The surface this nanobody covers on its target, a reactive intermediate/imine deaminase from Anaerotignum, spans a helical face rich in charged residues and the loops beside it. Every structure and change in binding described here is a computed prediction, unconfirmed by measurement.

Target: MKEVIFTNKATSPTGPYSQAIKVDKTVYLAGVCGDDPVTGEIMGGGDMKVEAKYAMENLKNTLEAAGGKMTDIVKVKVVFTDLEQAADFNEVYMTYFPDYRPARIAMGVAGLLGGAHLELDAVAILDEE

Starting nanobody: QVQLVESGGGLVQAGDSLRLSCAASGRFSGFKYGGWFRQAPGKERERVASIFSEDDFTDYADSVKGRFTISRDNAKRTLYLQMNTLKPEDTAVYYCAALDSDLNRYWGQGTQVTVSS

Co-folded model of the target and the binder:
Amino acid sequence: MKEVIFTNKATSPTGPYSQAIKVDKTVYLAGVCGDDPVTGEIMGGGDMKVEAKYAMENLKNTLEAAGGKMTDIVKVKVVFTDLEQAADFNEVYMTYFPDYRPARIAMGVAGLLGGAHLELDAVAILDEE
Amino acid sequence: QVQLVESGGGLVQAGDSLRLSCAASGRFSGFKYGGWFRQAPGKERERVASIFSEDDFTDYADSVKGRFTISRDNAKRTLYLQMNTLKPEDTAVYYCAALDSDLNRYWGQGTQVTVSS
Repeated sequence: MKEVIFTNKATSPTGPYSQAIKVDKTVYLAGVCGDDPVTGEIMGGGDMKVEAKYAMENLKNTLEAAGGKMTDIVKVKVVFTDLEQAADFNEVYMTYFPDYRPARIAMGVAGLLGGAHLELDAVAILDEE
Repeated sequence: QVQLVESGGGLVQAGDSLRLSCAASGRFSGFKYGGWFRQAPGKERERVASIFSEDDFTDYADSVKGRFTISRDNAKRTLYLQMNTLKPEDTAVYYCAALDSDLNRYWGQGTQVTVSS
């Protein structure tokens, strides 16, 4: 049984997609970028540590709105328009996974929408409660 | 019901300092994110400074780096913007915005800052 997750408490969709889809305890999150949670502008002006902070907070907020927490994440996909910025992203990323770390793929892409230099998604498995 | 109320604006001369305050009233569950934004007449609203409450990560617009400092006092449910070395280009209505612990968004009504030459 698929459940469409919609909330006005997380980054609103800017196109034809759902913020998350929940299948039983599994949550498939839409891609999130480093947009400001109030204005929707991509933040950082080219500084990946700033853009990554906003993106990771957006991921966390979307997951929380879907009933999860960061330690429920089992898989992360992260894409960059410039792979040289991956180290700066990792510096921020590590603060969200200090002990447990999900599986991850990282890759470079030709471009991202909205002027983003970073986009990520995740799959989470929620606790039985 | 929650309101954000800005204070501390006014007319000052270039080079002066001002401190803006943004107090949350009502059943505000706490800042998760706080931001200061500004809008000059005929211009788009722009972010000035932001802070993430959990780790005090701050970010500033390039035009204010080194001159402005965002901070918060959780006990008073208040967000601050210390504005030093003010320039005429800083003239704008300043708004505070917040994302609370329950992910609700709030805007203040704005306070005018005018910096004369």

Numbering runs sequentially along each chain, without an antibody scheme. Each step mutates the binder and is judged against the incumbent, the best design so far.

Problem 1. S to T at position 50 (CDR2) comes with L to Y at 103 (CDR3). The serine hydrogen-bonds to target Y54; the leucine rests against target K9 and N61. What is the predicted effect on binding?

Solution. Neutral; the incumbent stays. Both retain their contacts, and the tyrosine hydrogen-bonds to target E64. Binder Y33 also gains a hydrogen bond, but binder K32 and D102 each lose one, so the changes may cancel.

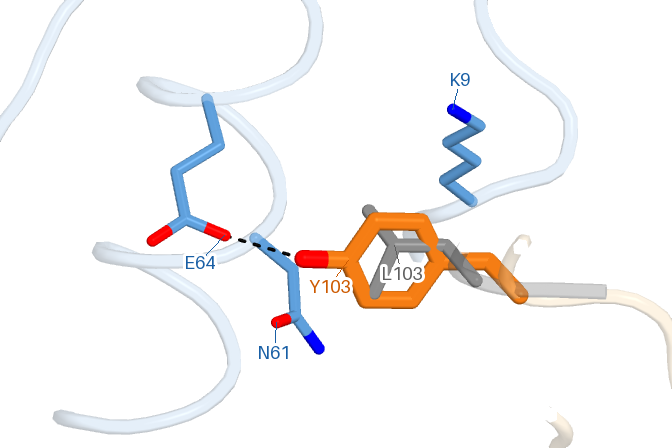
L to Y at 103 beside K9, N61 and E64, with the old side chain gray, the new orange and target residues blue. In every panel, a dashed line is a polar contact in that particular model; the text goes by what most predictions agree on, which may be fewer bonds.

Problem 2. The same residues change, S to R at 50 and L to I at 103. Is the modelled effect on affinity enhancing, neutral or detrimental?

Solution. Strongly detrimental, with no reliable binding pose. Arginine may be too bulky for serine's place, though isoleucine could share the blame.

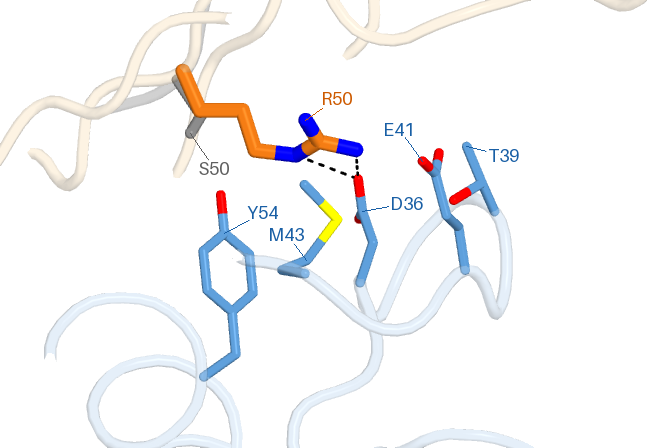
S to R at 50, near target D36, M43 and Y54.

Problem 3. Y to L at 33 (CDR1) comes with F to N at 52 (CDR2). The tyrosine hydrogen-bonds to target D36 and lies against P37, V38 and Y54; the phenylalanine covers target K53, Y54 and E57. Should the pair go forward?

Solution. No; predicted binding falls sharply, and the model cannot place the binder with confidence. Removing both rings probably strips away central packing.

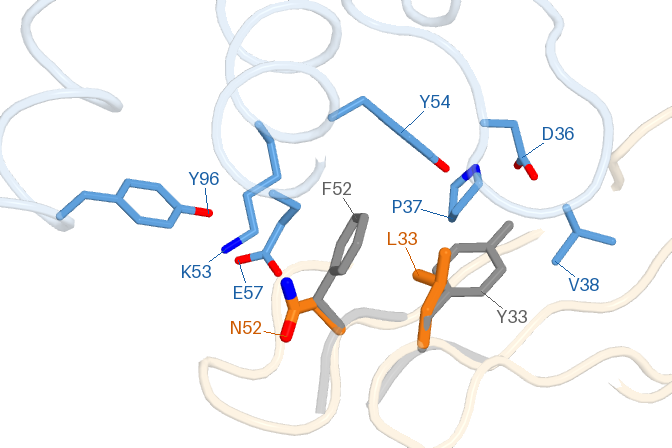
Y to L at 33 and F to N at 52, overlaid on the incumbent's pose near target P37, Y54 and E57.

Problem 4. F to D at 57 (CDR2) comes with L to M at 99 (CDR3). The phenylalanine touches target V50 and K53, the leucine target P37. What happens to computed binding?

Solution. It drops steeply, leaving no trustworthy pose. Replacing a nonpolar ring with a charge is the likelier cause, but neither mutation is tested alone.

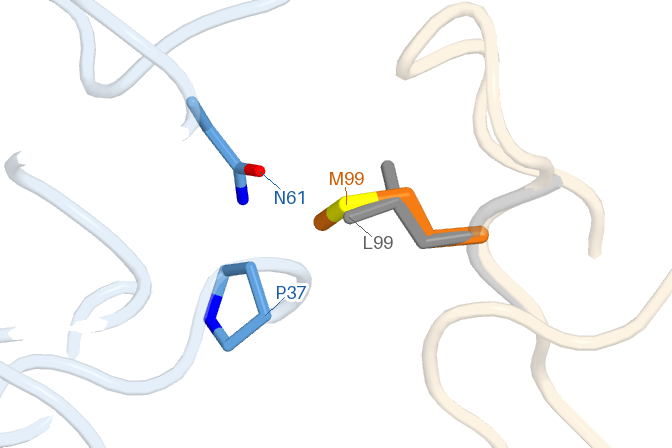
L to M at 99, overlaid on the incumbent's pose near target P37 and N61.

Problem 5. In CDR3, D to S at 102 comes with R to K at 105. The aspartate's backbone hydrogen-bonds to target K9; the arginine only grazes target N8, P37 and V38. How would you classify the predicted effect?

Solution. Neutral, so neither is adopted. Serine keeps the backbone bond, which presumably needs no particular side chain, and lysine hydrogen-bonds to the backbone of target P37.

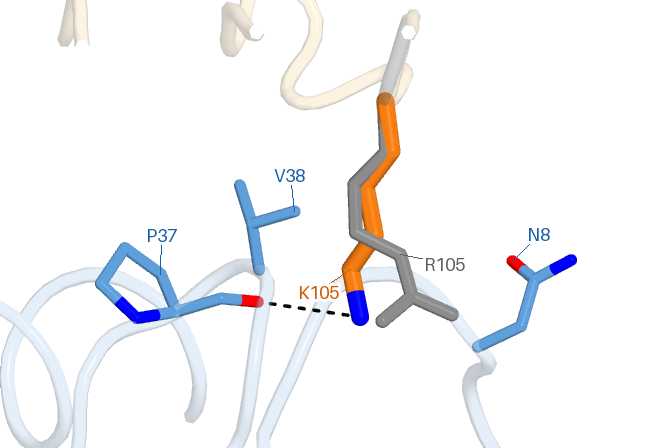
R to K at 105, beside target N8, P37 and V38.

Problem 6. In CDR2, F to K at 52 replaces the ring over target K53, Y54 and E57, while D to S at 59 alters a contact with target V50. Are they worth keeping?

Solution. No; modelled binding is far weaker, without a dependable pose. Lysine probably cannot replace the ring's flat surface, though serine may contribute.

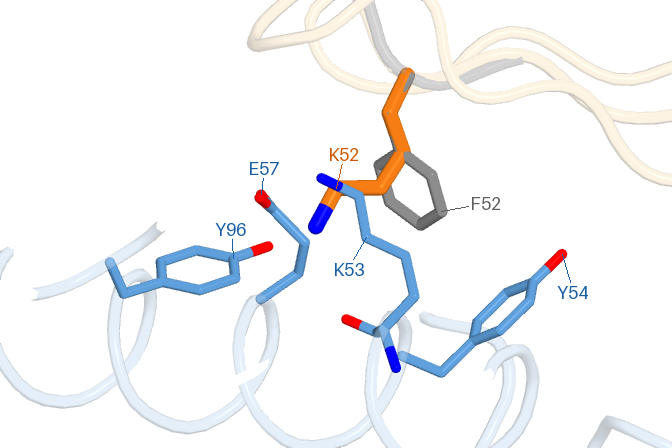
F to K at 52, overlaid on the incumbent's pose near target K53, Y54 and E57.

Problem 7. L to R at 103 alone replaces the leucine against target K9 and N61. What is the predicted effect on binding?

Solution. Negative. Arginine keeps both contacts and forms a salt bridge with target E64, yet is rejected. Positive charge beside target K9 may cost more than the bridge returns.

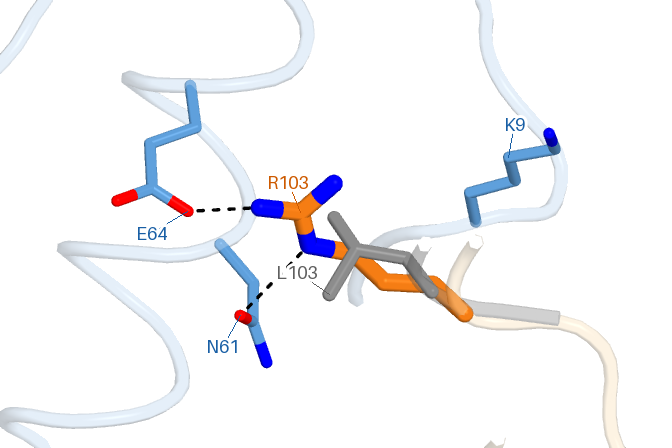
L to R at 103, among target K9, N61 and E64.

Problem 8. K to T at 32 (CDR1) comes with S to E at 50. The lysine hydrogen-bonds to target N61 and pairs with E64; the serine bonds to target Y54. Is the computed effect enhancing, neutral or detrimental?

Solution. Severely detrimental; no convincing pose emerges. Threonine cannot form a salt bridge, and glutamate may crowd a site near acidic target D36. Either could be responsible.

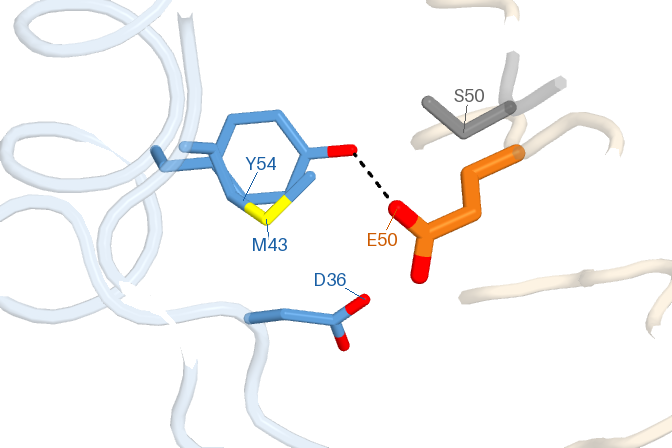
S to E at 50, near target D36, M43 and Y54.

Problem 9. Y to R at 33 replaces the ring touching target D36, P37, V38 and Y54. Should it enter affinity maturation?

Solution. No; it is predicted to undermine binding badly, leaving the pose uncertain. Although arginine could pair with target D36, this site apparently depends on tyrosine's shape.

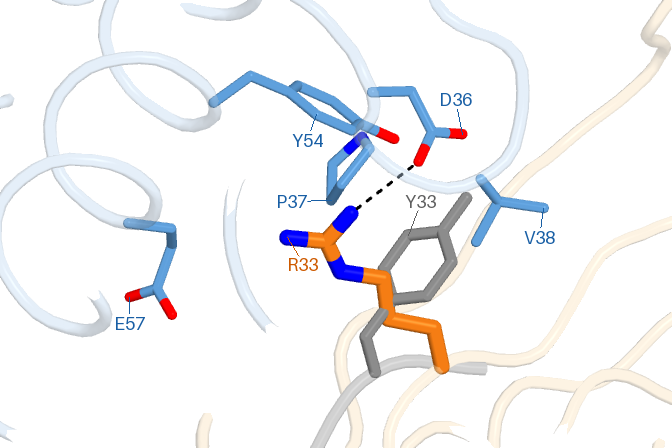
Y to R at 33, near target D36, P37, V38 and Y54.

Problem 10. In CDR2, S to A at 53 comes with E to D at 54. The serine has no stable target contact; the glutamate forms a salt bridge with target K60. What is the expected effect on binding?

Solution. Positive, and this becomes the incumbent. Alanine makes no lasting contact, while the shorter acid pairs with target K53 instead, despite lying near acidic E57. The new pairing may help, but so might a change in loop shape from alanine.

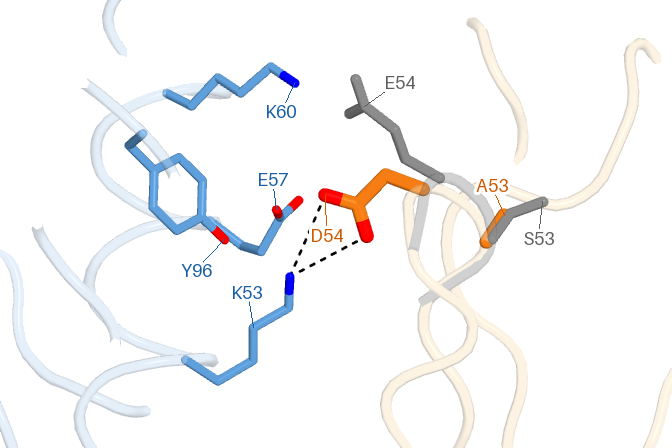
S to A at 53 and E to D at 54, near target K53, E57 and K60.

Problem 11. S to Y at 101 changes a CDR3 residue with no persistent target contact. How would you classify the predicted effect on affinity?

Solution. Enhancing; the tyrosine joins the incumbent. It makes no steady contact either, so contacts do not explain the gain.

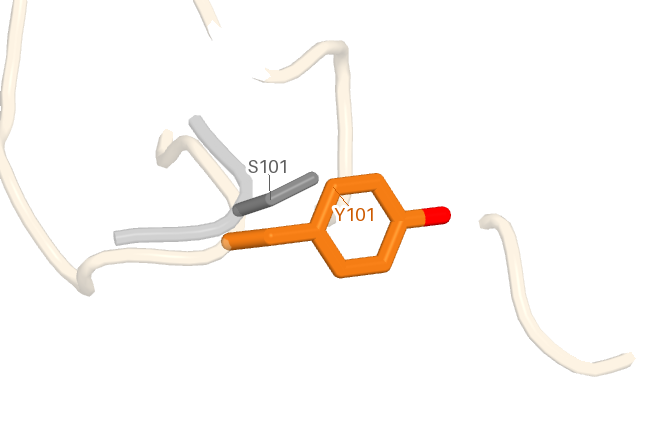
S to Y at 101, with no target residue close enough to draw.

Problem 12. Y to K at 33 again replaces the ring against target D36, P37, V38 and Y54. Should it go forward?

Solution. No; computed binding is much weaker, and no pose is credible. As with arginine, a flexible positive chain seems a poor substitute for the ring.

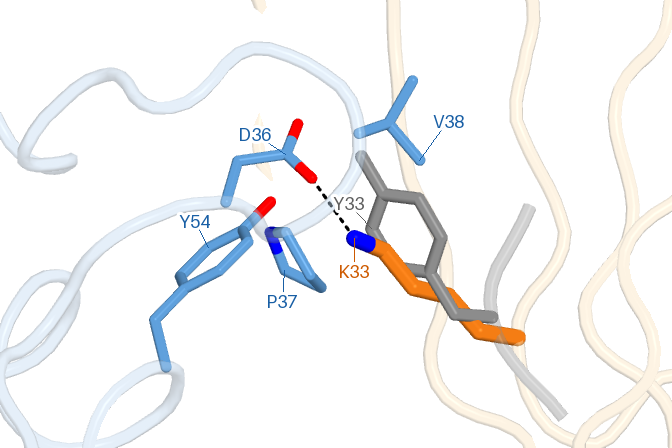
Y to K at 33, near target D36, P37, V38 and Y54.

Problem 13. Y to W at 33 changes that same ring, alongside R to Y at 105, where the arginine now hydrogen-bonds to the backbone of target N8. What is the modelled effect on binding?

Solution. Negative; the incumbent stands. Tryptophan keeps the packing but hydrogen-bonds to target Y54 instead of D36. Tyrosine 105 contacts target P37 and V38, while binder D54 and D102 lose their bonds. The larger ring may shift the fit, though the two mutations are not separated.

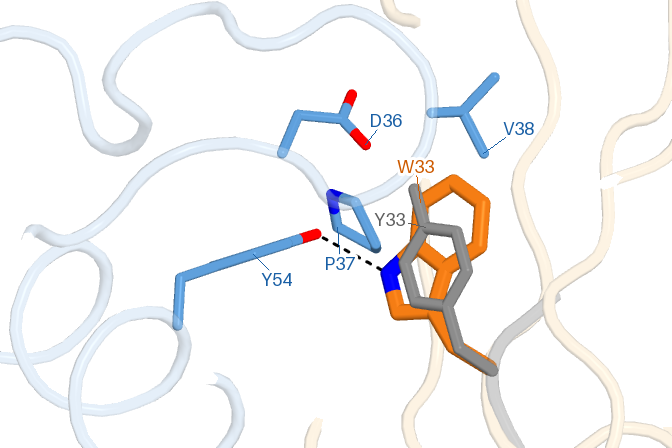
Y to W at 33, beside target D36, P37, V38 and Y54.

Problem 14. F to I at 52 comes with D to N at 54. The ring covers target K53, Y54 and E57; the aspartate pairs with K53. Is the predicted effect enhancing, neutral or detrimental?

Solution. Detrimental, so both are dropped. Isoleucine touches the same residues, and asparagine trades the salt bridge for a hydrogen bond to target E57. Binder Y33 gains target N61 but loses D36 and V38, and binder A97 also loses V38, suggesting a poorer fit against that loop.

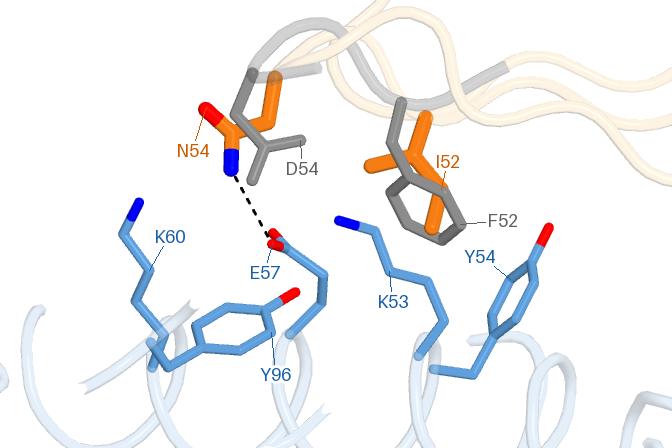
F to I at 52 and D to N at 54, near target K53, Y54 and E57.

Problem 15. F to Y at 52 adds a hydroxyl to the ring over target K53, Y54 and E57. Should it enter affinity maturation?

Solution. Optional; predicted binding is about the same, and the incumbent stays. The ring's packing survives, which probably explains the tolerance. Binder D59 gains contact with target Y54, while binder D54 loses its salt bridge.

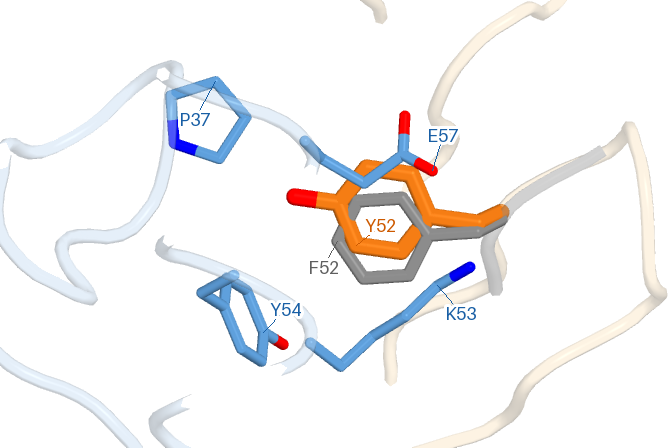
F to Y at 52, beside target K53, Y54 and E57.

Problem 16. In CDR3, L to D at 103 comes with N to S at 104. The leucine meets target K9 and N61; the asparagine brushes K9. What is the expected effect on binding?

Solution. Strongly negative. Aspartate leaves target N61 and hydrogen-bonds to T7, N8 and K9, while serine makes no steady contact. Binder D102 loses its backbone bond, and binder D54 switches to target K60. The new polar contacts apparently cannot compensate for the rearrangement.

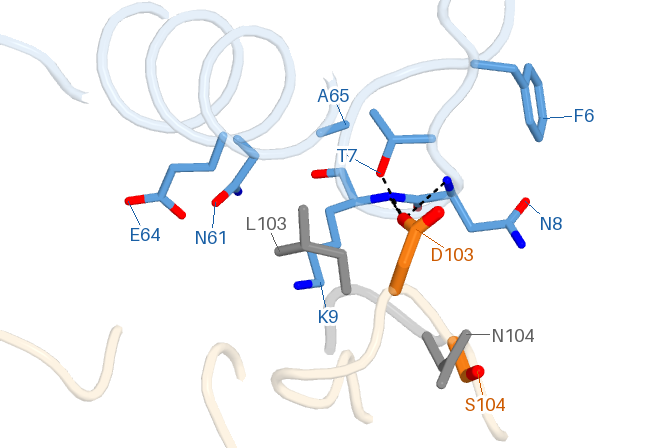
L to D at 103 and N to S at 104, near target T7, N8, K9 and N61.

The best design comes from step 11 and carries S to A at 53, E to D at 54 and S to Y at 101. It is predicted to bind far better than the start, with moderate confidence in the modelled interface.

Final nanobody: QVQLVESGGGLVQAGDSLRLSCAASGRFSGFKYGGWFRQAPGKERERVASIFADDDFTDYADSVKGRFTISRDNAKRTLYLQMNTLKPEDTAVYYCAALDYDLNRYWGQGTQVTVSS

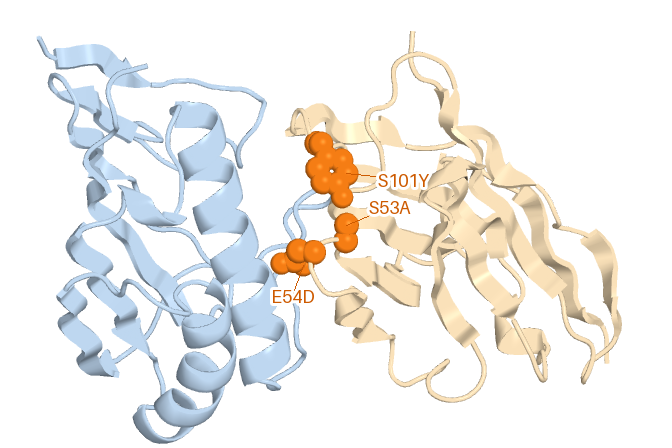
The final complex, with the target pale blue, the binder pale orange and mutated side chains as orange spheres.

The predictions favor tyrosine at binder position 33, against target D36, P37, V38 and Y54, and phenylalanine or tyrosine at 52, over the target helix. They favor a small hydroxyl side chain at 50 and an uncharged leucine or tyrosine at 103. Binder K32 and F57 look worth preserving, although each changes only alongside another mutation. Alanine 53 with aspartate 54 is favored as a pair, as is tyrosine 101, for reasons the contacts leave open. The models argue against losing the rings at 33 and 52, or adding charge at 33, 50, 52 or 103, even where an oppositely charged partner lies nearby.